The target is nuclear cap-binding protein subunit 1.

Target sequence: MSSRRRNYDDDDEDNYPSRKRRRFSAEPKEIEDRLESLIVRVGDKSTSSLESNLEGLAGVLEADLPSYKAKIMRILGECVTRLPEKTTIYTTLVGLLNVRNYNFGGEFVELLVKSLREALKSRKFEDARVTVRFLADLVNCHVISAGSMINFLQALADVSGETGIPQVRADFYVYTVLCALPWVSINIQYIKVQLLL

Starting binder sequence: MSDEERQSRIIARLAKKALKALKNGDLEGLAAIYFEVAENLSSDDEAYREKMKKVIELYSSGNLNEAILRANELLAFLYEERQRRRRR

The two are predicted to dock like this:
């Protein structure tokens, strides 16, 4: 079922302003800008609890997934590298969306793996490091299995030992593994327990 | 081989050991490995010693989860400092 436009005036109204539904005739650009604002600002100063705000945001985003899934995923993907201090907030949000839409988690992981490959190719090492840390925390959201994440980290560590690898790149892989590893084993945050049991 | 290259090889070996400890559920071993990684990273920063002292205290008191997390924070700090020195 696609999102629908409402008829503004069907059969009845005429030369005068009709009773317009509060339903908005917003252009897709305006909707996309609103989605970005909601996602980027979650976890900022608020009078409501973070738990309540995340649950509410997941509900709003779920309603928009049929028409805006790719945009929502792109915004979240950008937050991974632009707002790494909020990683636990965004991994929890991904987990909530995955509960509501069973394909969401897997599709988002594919987007992050693609982003990771691009960051490595472009030598954007900090972007790659925070992306791997984000993926590790998705284990705590039941989006990625612990075994799969451990196998991925093992492959990074093995590549760091290959003959001919530049030392800077080898060091990057090793530090990336060490920075991500605790998120797999011990980093169950209170917010995830409350929202994703 | 330079001192930096030797250090990097030691830390790479420790990372592989950390993955094995994680696979085995060996939390005490994992904490000890992060402590050893932090010891092998040289730093001229005087704040390093205070951060390291905290890690030692947590590890010695058996607070292994917190010790690992604090050591990871120290590792990120030392890695960033090392990258800044390489870019000078």
């Amino acid at each position: 079922m696609s999102s629908r436009r409402r008829n503004y005036d069907d059969d009845d109204e005429d030369n005068y302003p009709s009773r317009k539904r509060r339903r908005f005739s917003a252009e897709p650009k305006e909707i996309e800008d609103r989605l970005e604002s909601l996602i980027v600002r979650v976890g900022d100063k608020s009078t409501s609890s973070l738990e309540s705000n995340l649950e509410g945001l997941a509900g709003v985003l779920e309603a928009d997934l049929p028409s805006y899934k790719a945009k929502i995923m792109r915004i979240l993907g950008e937050c991974v590298t632009r707002l790494p201090e909020k990683t636990t907030i965004y991994t929890t949000l991904v987990g909530l969306l995955n509960v509501r839409n069973y394909n969401f988690g897997g599709e988002f992981v594919e987007l992050l793996v693609k982003s990771l490959r691009e960051a490595l190719k472009s030598r954007k090492f900090e972007d790659a490091r925070v992306t791997v840390r984000f993926l590790a925390d998705l284990v705590n959201c039941h989006v990625i299995s612990a075994g799969s994440m451990i196998n991925f980290l093992q492959a990074l560590a093995d590549v760091s030992g290959e003959t001919g690898i530049p030392q800077v790149r080898a060091d990057f892989y090793v530090y990336t593994v060490l920075c991500a590893l605790p998120w797999v084993s011990i980093n169950i945050q209170y917010i995830k327990v409350q929202l994703l049991l | 081989m330079s001192d930096e290259e030797r250090q990097s090889r030691i830390i790479a070996r420790l990372a592989k050991k950390a993955l094995k400890a994680l696979k085995n559920g060996d939390l005490e071993g994992l904490a000890a490995i992060y402590f050893e990684v932090a010891e092998n990273l040289s730093s001229d920063d005087e704040a390093y010693r205070e951060k390291m002292k905290k890690v030692i205290e947590l590890y010695s008191s058996g607070n292994l989860n917190e010790a690992i997390l604090r050591a990871n924070e120290l590792l990120a700090f030392l890695y960033e400092e090392r990258q800044r020195r390489r870019r000078r």

All structures here, and every gain, loss or lack of change in binding, are estimated by computation rather than measured.

## Trial 1: L19V

L19V, in the binder's first helix, leaves predicted binding essentially unchanged. Leucine lies against target L153, Q154, V177 and L181, while the shorter valine reaches only Q154 and L181. This largely hydrophobic patch seems to tolerate a smaller nonpolar side chain. The starting sequence remains the working design.

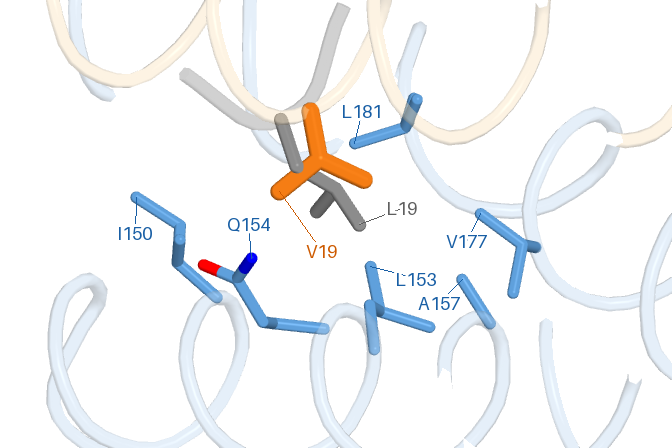
L19V beside target L153, Q154, V177 and L181, with the old side chain in gray, the new one in orange and target residues in blue. The close-ups each come from a single predicted structure, whose polar contacts are dashed; only those that persist from model to model count as bonds in the text.

## Trial 2: Y34Q and L69F

Together, Y34Q in helix 2 and L69F in helix 4 are predicted to diminish binding sharply. Glutamine preserves the tyrosine's hydrogen bond to the backbone of target L178 and still meets P182, but loses the packing against L178. F69 touches target W183 instead of I186. Losing the aromatic ring over L178 may be costly, though either substitution could be responsible. Neither is kept.

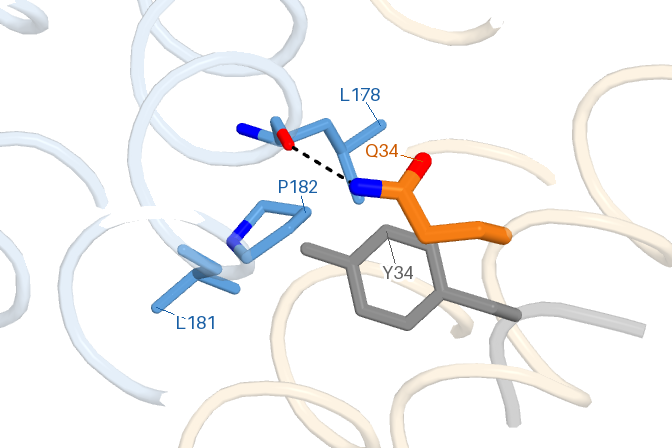
Y34Q with target L178, L181 and P182.

## Trial 3: L22D and R86Y

With L22D in helix 1 and R86Y near the binder's C-terminus, predicted binding is about the same. Aspartate gives up leucine's contacts with target I150 and V184, but hydrogen-bonds to S185 and, through the backbone, to N187. Y86 replaces a salt bridge to target D171 with a hydrogen bond and also leans on V168. The new interactions may offset the lost ones. The working design stays as it is.

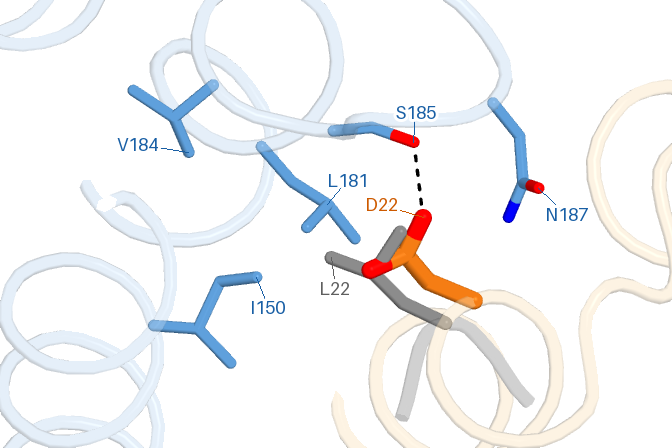
L22D among target I150, L181, V184, S185 and N187.

## Trial 4: A18P and L41K

The variant carrying A18P and L41K is a far poorer predicted binder and is discarded. It cannot be placed reliably on the target, so its contacts are unknown. Originally, A18 just grazes target L178 and L181, and L41 in helix 2 rests on Y175. Proline could disrupt helix 1, and lysine puts a charge where a nonpolar contact was, but their effects cannot be separated.

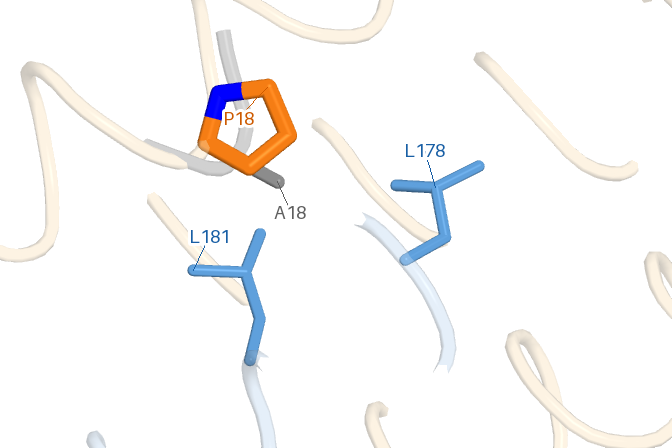
A18P near target L178 and L181.

## Trial 5: L19V and L22M

Pairing L19V with L22M makes no appreciable difference to predicted binding. V19 now touches only target Q154, while methionine matches leucine's contacts with I150, L181, V184 and S185, as suits a flexible nonpolar replacement. Elsewhere, binder R82 loses its salt bridge to target D171, and binder E80 is no longer close to the like charge of target E126. The pair is not adopted.

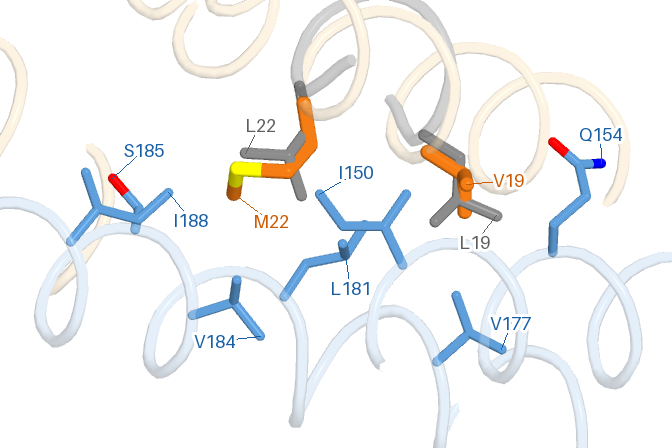
L22M and L19V with target I150, Q154, V177, L181, V184 and S185.

## Trial 6: R9K

R9K, in helix 1, is predicted to boost binding. Neither arginine nor lysine has a persistent contact with the target, and the only change noted elsewhere is a lost hydrogen bond from binder R82 to target Y175. The contacts do not explain the gain. K9 enters the working design.

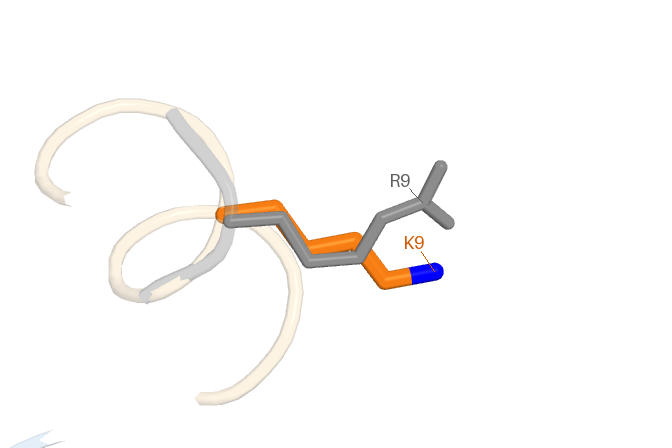
R9K, with no target residue near enough to be drawn.

## Trial 7: R86L

Predicted binding is reduced by R86L. Arginine forms a salt bridge with target D171, whereas leucine only brushes V168. Binder L30 and L75 also lose contact with target L181 and C179, respectively. Tyrosine, tolerated here alongside L22D, could still hydrogen-bond to D171, so the likely problem is that leucine offers the carboxylate no polar partner. R86 is retained.

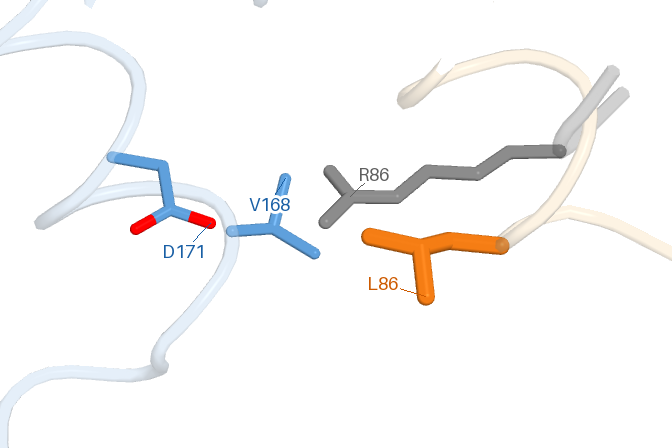
R86L next to target V168 and D171.

## Trial 8: L75Q and Q83L

The double substitution L75Q and Q83L, both in helix 4, is superior by the score. Q75 keeps leucine's contact with target Y175 but lets go of L178 and C179. At position 83, a glutamine with no lasting contact gives way to a leucine lying against target F125 and F172. Binder Y79 also gains F125, L69 gains W183, and N65 hydrogen-bonds to Q189, although binder L22 and L30 lose L181.

Covering the two phenylalanines with a nonpolar side chain is a plausible source of the gain, but neither substitution is tested alone. Both join the working design.

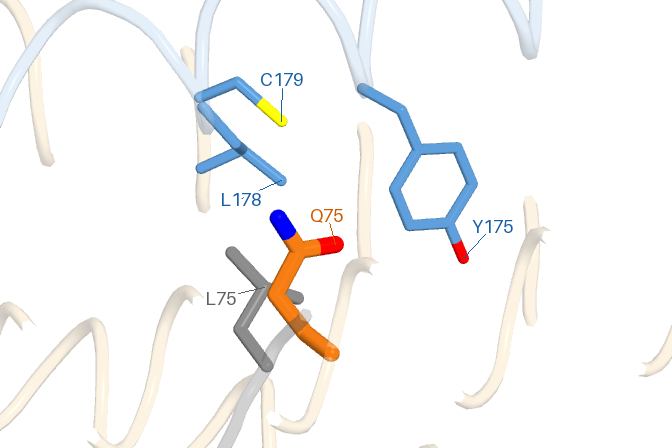
L75Q with target Y175, L178 and C179.

## Trial 9: Y79M

Y79M has no clear effect on predicted binding. The tyrosine, in helix 4, spans target F125, D171, F172 and Y175 and hydrogen-bonds to the F172 backbone. Methionine holds only Y175. Neighboring binder E80 leaves F125 to lie against Y175 and hydrogen-bond to it, which may compensate. The working design keeps Y79.

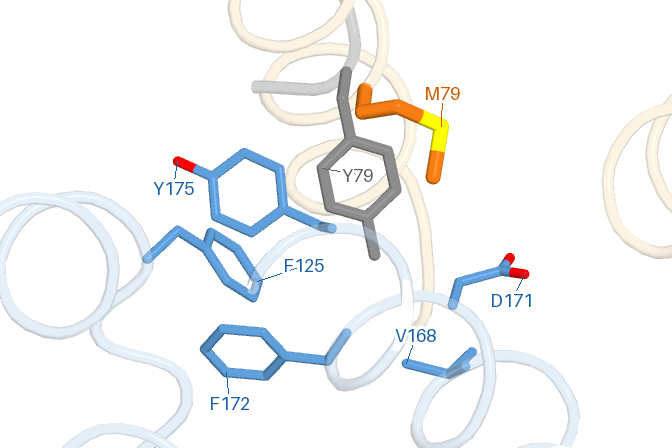
Y79M amid target F125, D171, F172 and Y175.

## Trial 10: Q75N and A76V

Q75N combined with A76V is level with the working design by the score. The shorter asparagine loses glutamine's contact with target Y175, while valine settles against R129, which alanine only skims. Binder Y79 loses F125 and F172, and binder R86 forms a salt bridge with D171 that the working design no longer shows. Gains and losses seem to balance, and the pair is set aside.

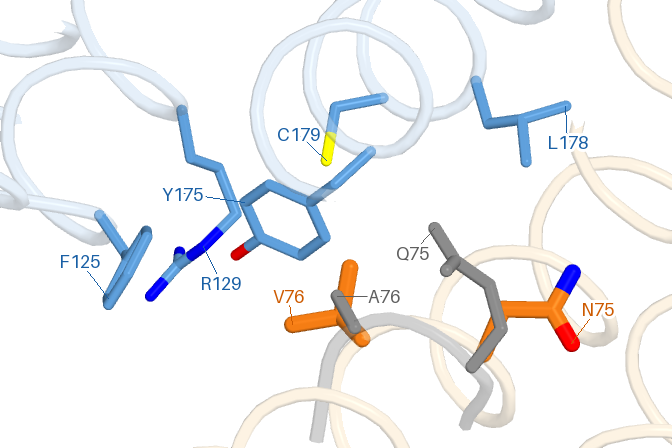
A76V and Q75N with target F125, R129, Y175, L178 and C179.

## Trial 11: L19E

Predicted binding is greatly reduced by L19E, and the substitution is dropped. No trustworthy bound arrangement emerges for the variant. The leucine it replaces sits against target L153, Q154, V177 and L181. Since valine is tolerated there, the trouble is probably the cost of burying a negative charge on a mostly hydrophobic surface.

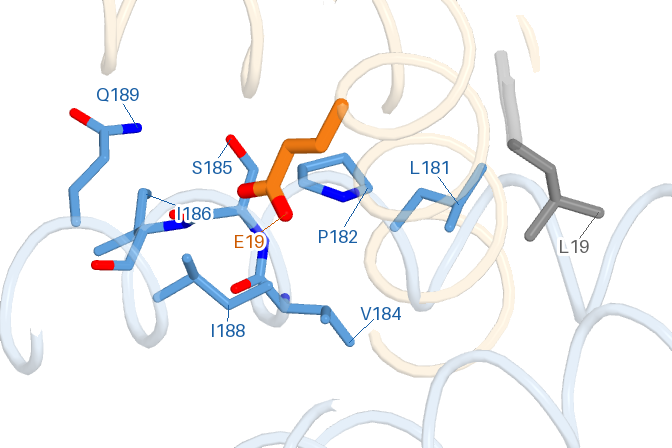
L19E, with the variant overlaid on the earlier design's pose and target L181, P182, V184, S185, I186, I188 and Q189 drawn.

## Trial 12: L19F and L27M

Substituting L19F and L27M yields neither a better nor a poorer predicted binder. Phenylalanine keeps all of leucine's partners and extends to target I150 and A157, but binder K23 loses its contact with I150 and its hydrogen bond to Q154. Position 27, in helix 2, only grazes the target around S185 with either side chain. Position 19 apparently accepts nonpolar residues of quite different sizes. Neither substitution is carried forward.

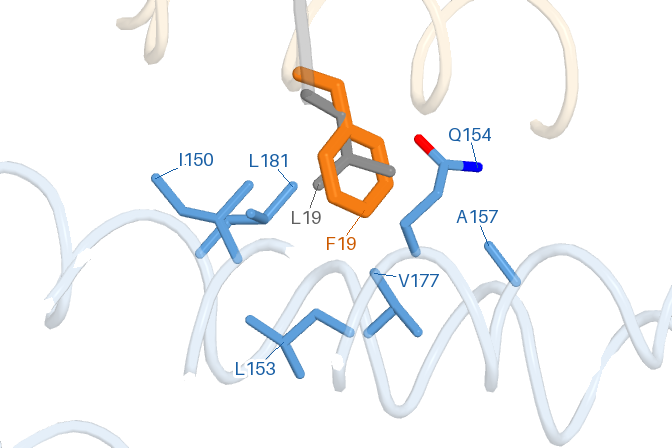
L19F against target I150, L153, Q154, A157, V177 and L181.

## Trial 13: N65Y

N65Y, in helix 4, is inferior by the score. Asparagine hydrogen-bonds to target Q189, whereas tyrosine rests against I186 and Q189 without that bond. Binder L69 also loses W183, and Q75 loses Y175. The ring seems a poor exchange for a compact polar contact, and its bulk may shift the helix. N65 stays.

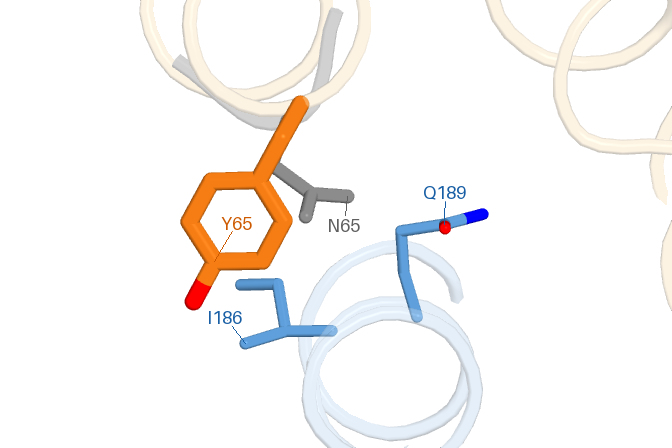
N65Y beside target I186 and Q189.

## Trial 14: L69M and A76V

L69M with A76V gives a better predicted binder. Methionine keeps leucine's contacts with target W183 and I186 and adds P182, while valine again meets R129. Between them on helix 4, binder N72 gains packing against target C179 and a hydrogen bond to its backbone. Binder A12 picks up V174, and Q75 loses Y175.

The flexible methionine may fit this nonpolar surface more closely. A76V brought no gain alongside Q75N, but that does not isolate either of the present substitutions. Both pass into the working design.

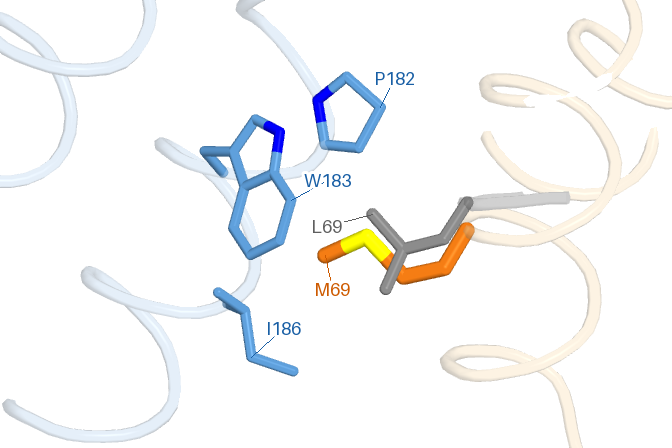
L69M with target P182, W183 and I186.

## Trial 15: Y79M

On the updated working design, Y79M again leaves predicted binding unchanged. Methionine retains target D171 and Y175 but loses the tyrosine's contacts with F125 and F172. As before, binder E80 moves in to touch and hydrogen-bond to Y175, possibly making up the difference. Tyrosine is kept.

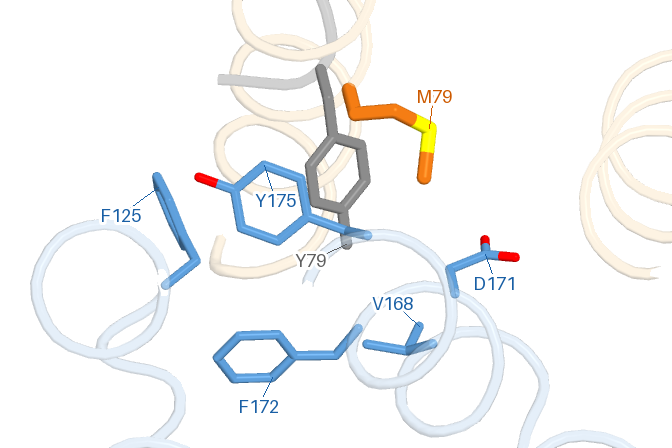
Y79M near target F125, D171, F172 and Y175.

## Trial 16: N72Y and Y79M

Introducing N72Y together with Y79M is predicted to diminish binding. Y72 keeps asparagine's contacts with target C179 and P182 and adds W183, but forfeits the hydrogen bond to the C179 backbone. M79 touches only Y175. Because Y79M alone is neutral on this same design, the loss points to N72Y, perhaps because a large ring displaces a well-placed small amide. The working design is unaltered.

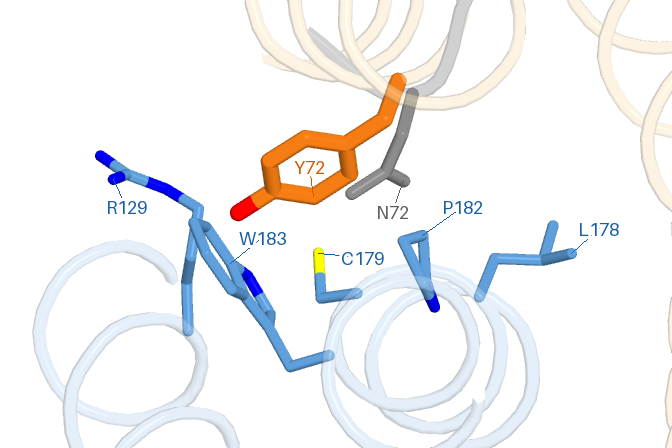
N72Y with target R129, L178, C179, P182 and W183.

## Trial 17: K23R

Predicted binding holds steady with K23R in helix 1. Both side chains lie along target I150, and the hydrogen bond simply moves from Q154 to N151. Either long, basic residue seems able to cover the nonpolar surface and reach an amide with its tip. K23 remains.

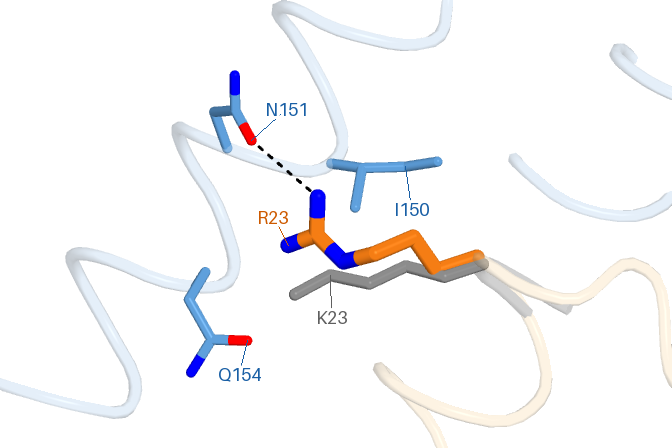
K23R by target I150, N151 and Q154.

## Trial 18: Y79L

Y79L makes a poorer predicted binder and is not kept. Leucine retains target F125 and Y175 but loses D171 and F172. Binder K23 and N72 also lose their hydrogen bonds to Q154 and the C179 backbone. Methionine gives up the ring without penalty, so aromaticity alone is not the explanation. Branched leucine may fit less easily, and E80 does not gain the hydrogen bond to Y175 seen with Y79M alone.

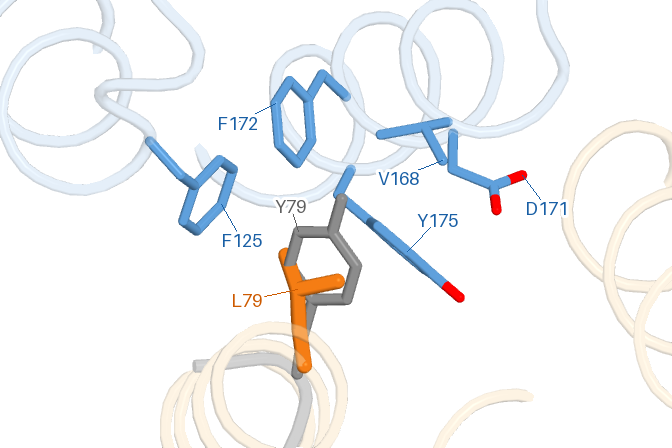
Y79L among target F125, D171, F172 and Y175.

## What the target wants from a binder

The best design overall comes from trial 14. It carries R9K, L69M, L75Q, A76V and Q83L, has a confidently modelled interface, and is a far better predicted binder than the start.

Final binder sequence: MSDEERQSKIIARLAKKALKALKNGDLEGLAAIYFEVAENLSSDDEAYREKMKKVIELYSSGNLNEAIMRANELQVFLYEERLRRRRR

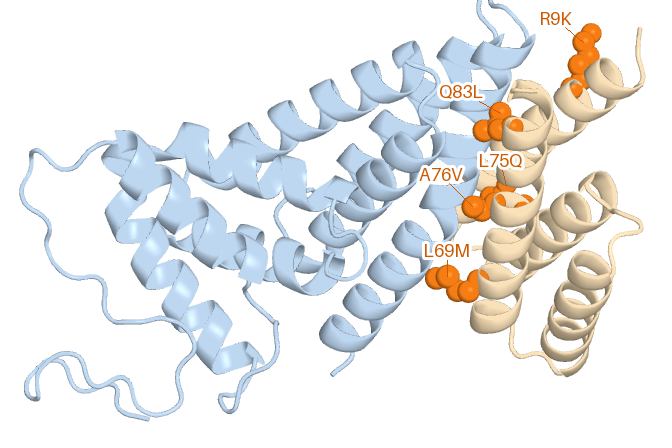
The whole final complex, with the target in pale blue, the binder in pale orange and side chains that differ from the start as orange spheres.

The predictions favor nonpolar coverage of the target's helical face. Binder position 19, against target L153, V177 and L181, needs a hydrophobic side chain, with leucine, valine and phenylalanine all tolerated. Position 22 is more permissive. Binder A15, Y34 and V37 cover target L178, and Y34 is worth preserving, although its replacement is tested only in a pair.

Along helix 4, the favored combination places M69 on target P182, W183 and I186, V76 on R129, and L83 on F125 and F172. These residues arrive in pairs, so their individual contributions are uncertain. Position 79, beside target Y175, does best with tyrosine or methionine.

Small polar residues also carry the interface. Binder N65 hydrogen-bonds to target Q189, N72 to the C179 backbone, and S8 to D171. Lysine or arginine suits position 23, and in the final model binder E80 and R84 form salt bridges with target R129 and E126, respectively. K9 is favored for no visible structural reason.

The predictions argue against glutamate at 19, tyrosine in place of N65 or N72, leucine at 79, and leucine at 86 when that position pairs with D171. The combinations A18P with L41K and Y34Q with L69F are also strongly disfavored.